The starting design is a nanobody modelled against a lipocalin-like domain-containing protein from Burkholderiales. Structures and binding effects throughout are computed, and none has been measured in the laboratory.

Target: MALAAAALVALATGCSGSEPRAEQFVGKWKSSRLATAPLHMHGNGEWEIRSADSQVMQYGLWQLEGQRMVWNIKIDGRLERDVNAIVSAGKNRFELRERDGSVTRFERLE

Starting nanobody: EVQLVESGGGVVQPGGSLRLSCVASRIDVKLLQLAWYRQTPGNQRDWLATIFTLGNTAYADSVKGRFTVSRDNAKNTVYLQMNSLRPEDTALYYCRDDIRSYWGQGTLVTVSS

This is the structural model for those sequences.
């Protein structure tokens, strides 16, 4: 008599396809590519990078399109668009894949 | 498309200084958020310093006080001035347009006694 060993665990992961929600990204973040100049993301769809003394160093707009974060960066009176795939997103951390394939990690500061 | 070419790498003794250049083409350098990174074999590229389009700068703690980034719009060039160099600063140094994700080819800095 052969016992069917179970296999496995098929991990029934729950709804693995739920889209990220904008509220997950609102806050102040430390970037692996800019560790000493925090990224501030606001619920109204604005972002900025600030110095430690709160001077704005760069700014623009952000929005989600499915599993992608869309940035519009204000440069010299024009908006420059960039799109990053969301590799992971949680309460205190998210990761974006950049155009060159590299991953930028963000850790929540507030 | 942006093109970036680094230069100025070389061999220097500990405590010495070196200035790296990143010459931009096909875009005014004032329109770049340009950052310097370095890489040793087997490791990820480490962020060092950024100059933003508005001219503000930010530095990693490991180089603050020793490295200075500056920009010369007339020469379309960003510089990394490296002072008080240590053997652990030996690496391949890259400039990158952080907005458009374009890398230069890199310039080698060797700090050895």
């Amino acid at each position: 008599m052969a016992l069917a060993a179970a296999a496995l665990v098929a991990l029934a992961t729950g709804c693995s396809g739920s889209e990220p929600r904008a509220e997950q990204f609102v806050g102040k973040w430390k970037s692996s590519r800019l560790a000493t100049a925090p990224l501030h993301m606001h619920g109204n769809g604005e972002w900025e990078i600030r110095s430690a003394d709160s001077q704005v160093m760069q700014y623009g707009l952000w929005q989600l399109e499915g599993q992608r974060m869309v940035w519009n960066i204000k440069i010299d009176g024009r908006l420059e668009r960039d799109v990053n795939a969301i590799v992971s997103a949680g309460k205190n951390r998210f990761e974006l894949r950049e155009r060159d394939g590299s991953v930028t990690r963000f850790e929540r500061l507030e | 498309e942006v093109q970036l070419v680094e230069s100025g790498g070389g061999v220097v003794q500990p405590g010495g200084s070196l200035r790296l250049s990143c010459v931009a083409s096909r875009i005014d350098v004032k329109l770049l958020q340009l950052a310097w990174y370095r890489q040793t074999p087997g490791n990820q590229r480490d962020w060092l310093a950024t100059i933003f389009t508005l001219g503000n700068t930010a530095y990693a703690d490991s180089v603050k006080g020793r490295f200075t980034v500056s920009r010369d719009n007339a020469k379309n060039t960003v510089y990394l001035q490296m002072n008080s160099l240590r053997p652990e600063d030996t690496a391949l140094y890259y400039c990158r347009d952080d907005i458009r994700s374009y890398w230069g080819q890199g310039t080698l800095v060797t700090v050895s006694s």

Residues are numbered sequentially along each chain, without an antibody numbering scheme. The nanobody lies across several target strands and their neighbouring loops. In CDR1, L31 rests against target I75 and D76, and Q33 hydrogen-bonds to target Q58. CDR2 places F52 among target L34, I49, M57 and Q58, with hydrogen bonds from T53 to target Q58 and from Y59 to target T36. CDR3 faces the acidic target residues E80, E98 and D100. From the framework, W47 covers target R33, L34 and A35, while W103 hydrogen-bonds to target D100.

Each mutant is made from and compared with the incumbent, the best design so far. Its replacements carry forward only if it becomes the incumbent.

## L31V+A58W

L31 contacts target I75 and D76, while A58 in CDR2 grazes target L34, T36, A37 and M57. The mutant is predicted to bind much more weakly, with no reliable pose. Valine may fall short or tryptophan may crowd the interface; the pair cannot separate these effects.

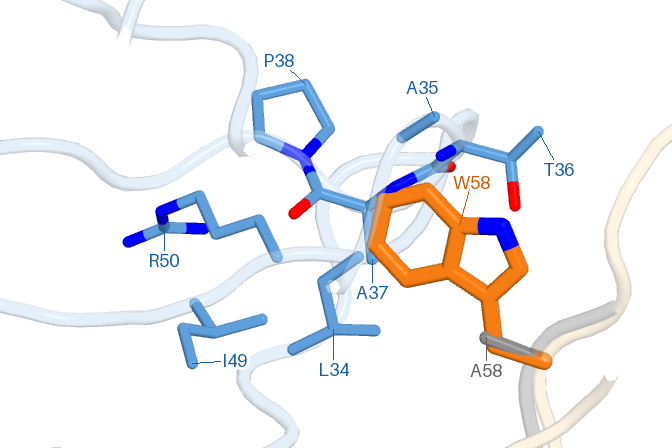
A58W laid onto the earlier pose near target L34, T36 and A37, with the old side chain gray, the new one orange and target residues blue. The close-ups each come from a single predicted structure, whose polar contacts are dashed; the description keeps to bonds found in a majority of the models.

## F52A+R100E

F52 sits among target L34, I49, M57 and Q58, and R100 forms a salt bridge with target E80. This is expected to be a far weaker binder, and its placement is uncertain. Losing the ring and facing an acid with another acid are both plausible causes.

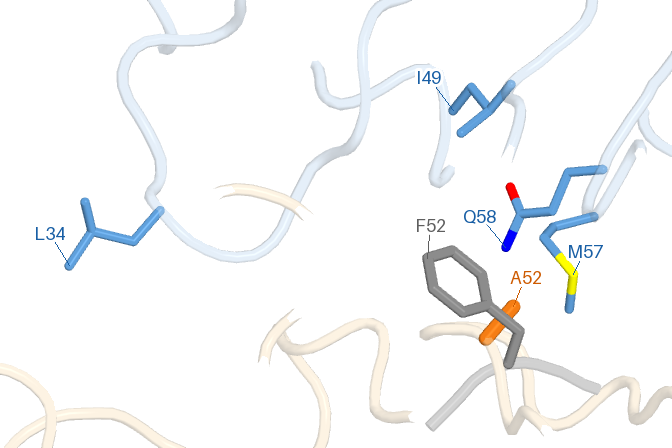
F52A with target L34, I49, M57 and Q58.

## R96K

R96 in CDR3 bridges target E98 and D100, close to the like charge of target R33. The mutant is predicted to bind more weakly. Lysine remains near R33 and keeps only the E98 bridge, and a new bridge from binder D98 to target R33 apparently does not compensate. Arginine's broad guanidinium group probably spans two acids better than a single amine.

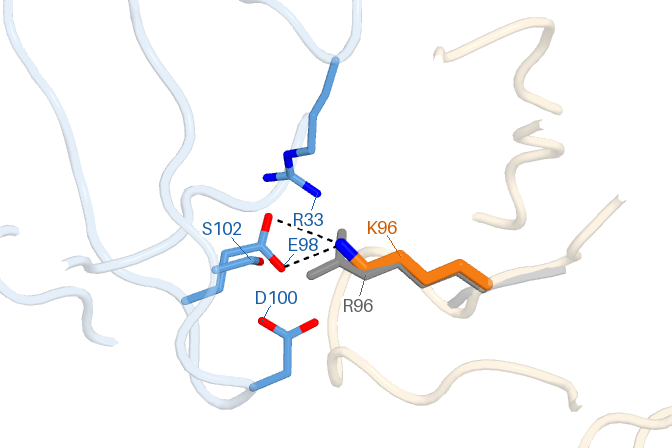
R96K with target R33, E98 and D100.

## R96G

Glycine removes the side chain that pairs with target E98 and D100. A much weaker binder is expected, with no dependable pose. The larger loss than with lysine suggests that even one salt bridge helps, though glycine may also loosen the loop.

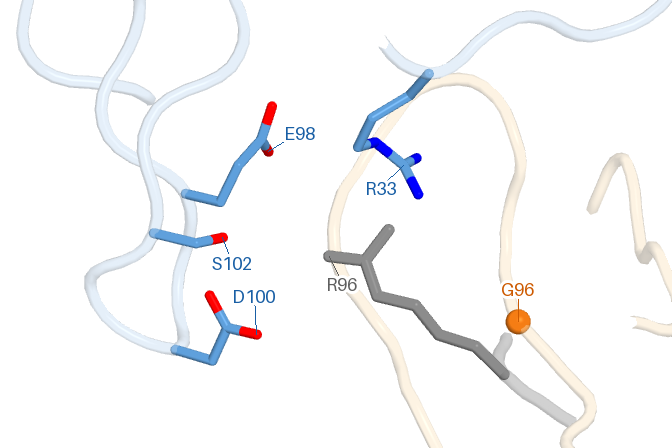
R96G with target R33, E98 and D100.

## R100Q

The CDR3 arginine paired with target E80 becomes a neutral amide. The mutant is predicted to bind far more weakly and finds no clear position. Glutamine can hydrogen-bond, but probably lacks the reach and charge needed here.

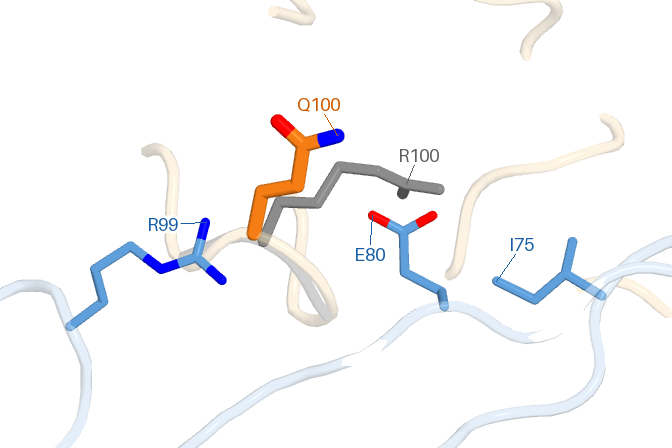
R100Q laid onto the earlier pose near target I75, E80 and R99.

## S101G

S101 in CDR3 hydrogen-bonds to target E98 and lies against target D100. This mutant is expected to be a much weaker binder, and its pose is unresolved. Lost contact or a more flexible backbone could account for that.

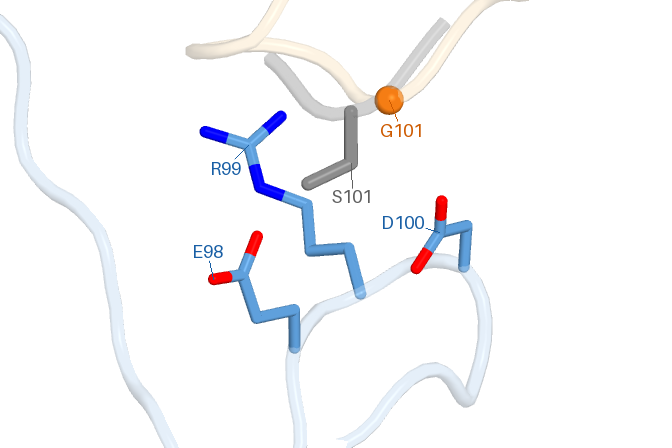
S101G with target E98, R99 and D100.

## L54G+N56M

In CDR2, L54 brushes target V56 and M57, and N56 leans on target M57. The mutant is predicted to bind more tightly and becomes the incumbent, carrying both replacements forward.

G54 makes no lasting contact, while M56 lies along target Q55 and M57. Binder T50 gains contact with target L34, and T53 loses its hydrogen bond to target Q58. Methionine's long nonpolar chain plausibly suits this surface, and glycine may let the loop settle, but neither is tested alone.

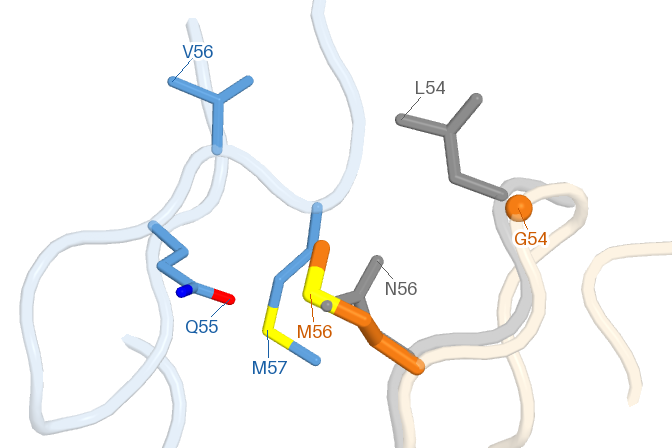
L54G+N56M with target Q55, V56 and M57.

## F52L+R100M

F52 contacts target L34, I49, M57 and Q58, while R100 pairs with target E80. The mutant is predicted to bind much more weakly, without a trustworthy pose. Leucine preserves nonpolar character and methionine much of the length, so the missing ring, the missing charge or both may be responsible.

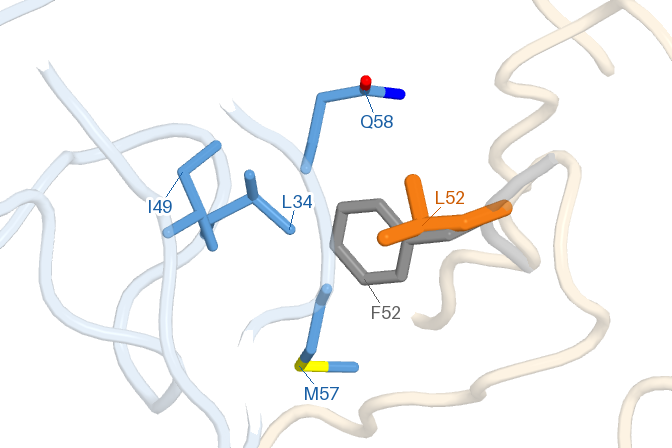
F52L laid onto the earlier pose near target L34, I49, M57 and Q58.

## T50M+A58S

In CDR2, T50 now rests on target L34, and A58 lightly touches target T36, A37 and M57. A far weaker binder is expected, with no settled placement. Methionine may overfill the space beside target L34, although serine's added polarity could also contribute.

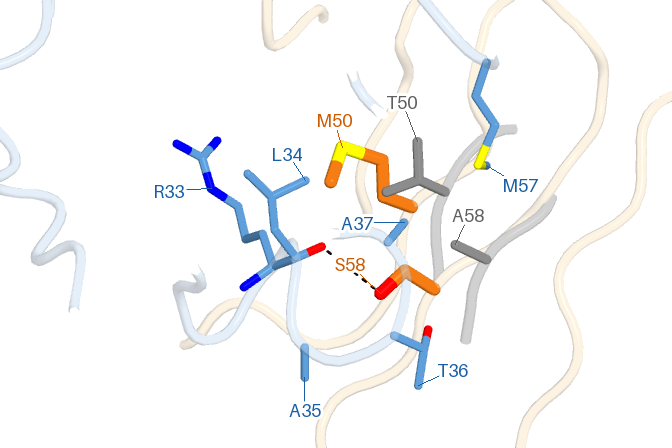
T50M+A58S with target L34, T36, A37 and M57.

## I99R

I99 in CDR3 nestles against target I73 and I75. The mutant is predicted to bind far more weakly and cannot be placed reliably. Despite acids nearby, a charged side chain probably fits poorly against two isoleucines.

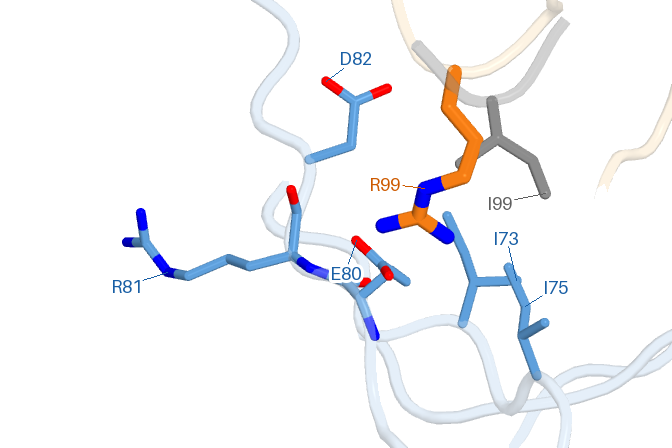
I99R laid onto the earlier pose near target I73, I75 and E80.

## T57Y

T57 in CDR2 only skims target M57. This is expected to be a weaker binder. Tyrosine makes no more contact than threonine, and binder L31 loses touch with target I75. The local contacts do not explain that distant change.

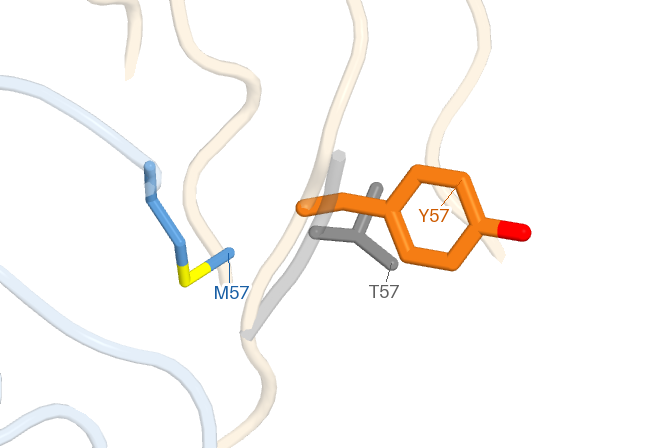
T57Y beside target M57.

## R100K

Lysine takes the place of the arginine bridging to target E80. The mutant is predicted to bind much more weakly, and no convincing pose emerges. Since lysine keeps the charge yet fares badly, as glutamine does, arginine's reach or hydrogen-bonding geometry seems to matter.

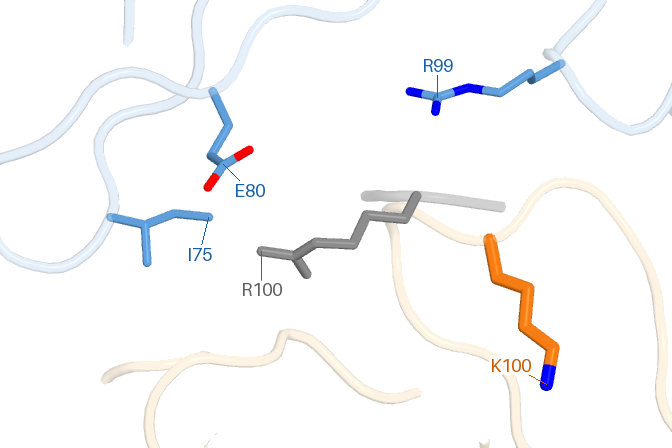
R100K laid onto the earlier pose near target I75, E80 and R99.

## T57F+A58Y

Both old residues graze target M57, and A58 also approaches target T36 and A37. The mutant is expected to be a far weaker binder, with an uncertain pose. The drop exceeds that for T57Y alone, hinting at crowding at binder position 58, though no replacement there is isolated.

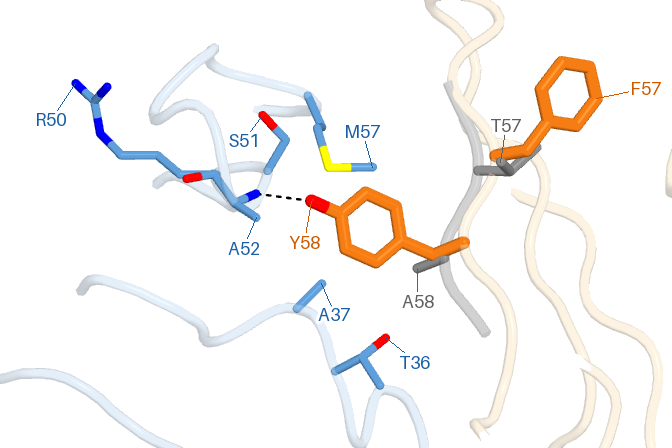
T57F+A58Y with target T36, A37, R50 and M57.

## F52M+S101Y

F52 meets target L34, I49, M57 and Q58, while S101 now contacts just target D100. The mutant is predicted to bind much more weakly.

The pose shifts. M52 retains all those partners except Q58, and Y101 hydrogen-bonds to target D82 while also touching target E98, R99 and D100. Binder Q33 gains a hydrogen bond to target Q58, and binder I99 a backbone one to target R99. These gains do not explain the outcome; the shifted arrangement may fit less well overall.

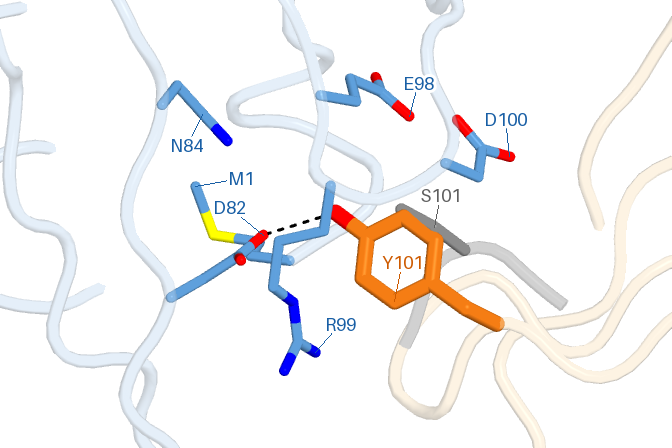
S101Y with target D82, E98, R99 and D100.

## F52Y

This replacement adds a hydroxyl to the ring lying among target L34, I49, M57 and Q58. A much weaker binder is expected, with no credible pose. The largely nonpolar site may offer the hydroxyl neither room nor a partner. Together with the earlier paired replacements, this suggests a close fit to phenylalanine.

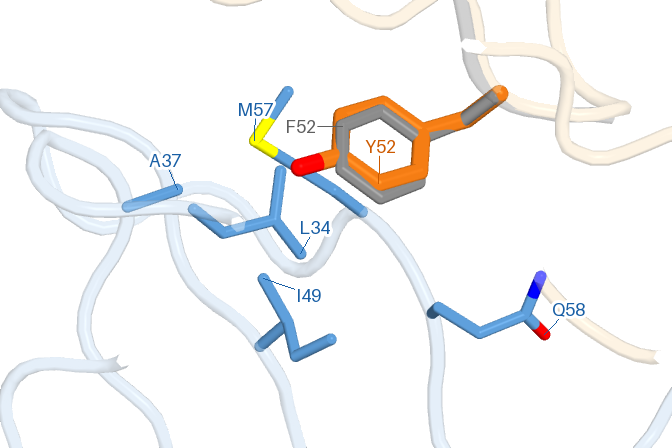
F52Y laid onto the earlier pose near target L34, I49, M57 and Q58.

## R96Q+I99F

R96 bridges target E98 and D100, and I99 contacts target I73 and I75. The mutant is predicted to bind far more weakly, and its position is undetermined. Glutamine's lack of charge could suffice, so the ring's effect remains unknown.

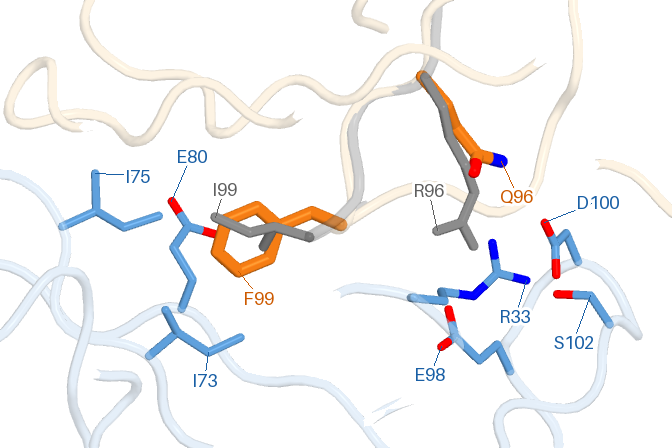
R96Q+I99F laid onto the earlier pose near target I73, I75, E98 and D100.

## D98G

Binder D98 in CDR3 has only marginal contact with target E98. The mutant is expected to be a much weaker binder and yields no reliable pose. Direct contacts do not account for this; the aspartate may help hold CDR3 in shape.

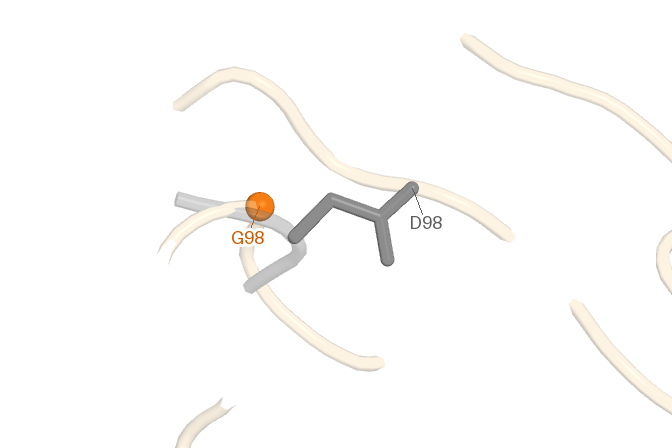
D98G laid onto the earlier pose, with no target residue close enough to draw.

## Q33L

In the incumbent, Q33 of CDR1 merely brushes target L34 and Q58. The mutant is predicted to bind more tightly and becomes the incumbent, keeping Q33L.

Leucine itself only grazes target Q58, but binder T53 now hydrogen-bonds to that residue through both backbone and side chain. The benefit therefore looks indirect: removing an underused amide may let CDR2 sit better.

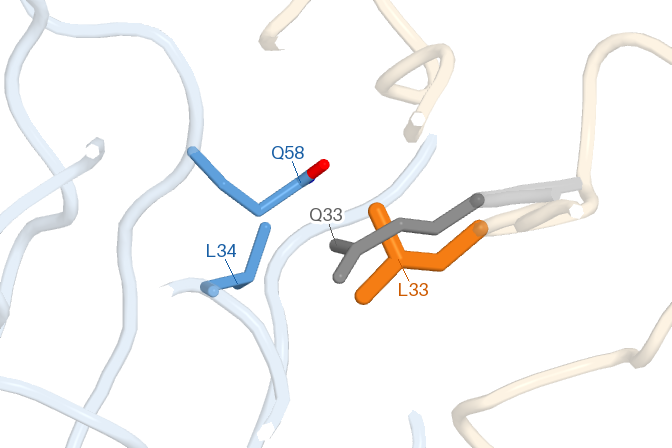
Q33L with target L34 and Q58.

## A58V+S101R

A58 lies at the edge of target T36, A37 and M57, and S101 rests against target D100. The mutant is predicted to bind much more weakly, with no clear pose. Arginine might suit the nearby acids, but either enlarged side chain could lack room.

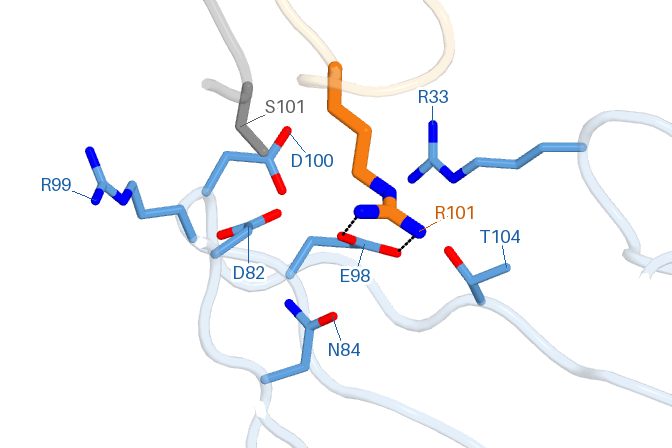
S101R with target D82, E98, R99 and D100.

## What the target wants

The best design is Q33L+L54G+N56M, which has a confidently modelled interface and is predicted to bind much more tightly than the start.

Final nanobody: EVQLVESGGGVVQPGGSLRLSCVASRIDVKLLLLAWYRQTPGNQRDWLATIFTGGMTAYADSVKGRFTVSRDNAKNTVYLQMNSLRPEDTALYYCRDDIRSYWGQGTLVTVSS

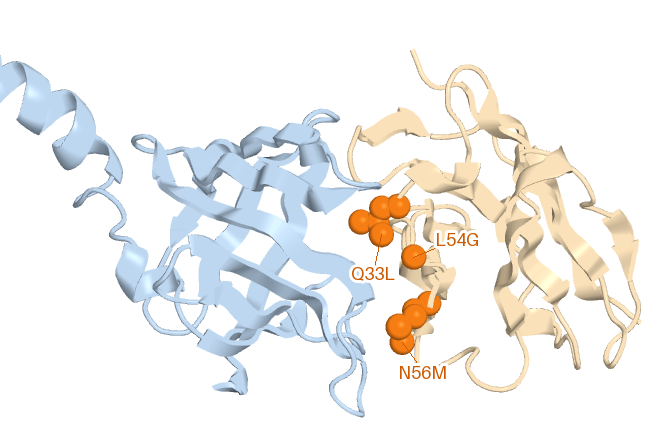
The final complex, with the target pale blue, the binder pale orange and side chains that differ from the start as orange spheres.

The predictions favor arginine at binder positions 96 and 100, the first spanning target E98 and D100 and the second reaching target E80. Even lysine is a poor substitute. They also favor phenylalanine at 52, against target L34, I49 and M57, and the nonpolar isoleucine at 99, against target I73. Binder L31, W47, T50, Y59 and W103 supply further contacts, though none is tested alone.

The modelled gains come from CDR1 and CDR2: leucine at 33, accompanied by T53's hydrogen bonds to target Q58, and glycine at 54 together with methionine at 56, which covers target Q55 and M57.

On the binder, the predictions argue against a hydroxyl on the ring at 52, arginine at 99, aromatic bulk at 57 and glycine at 96, 98 or 101. Keeping A58 and S101 small also looks safer, although larger residues there appear only in paired replacements.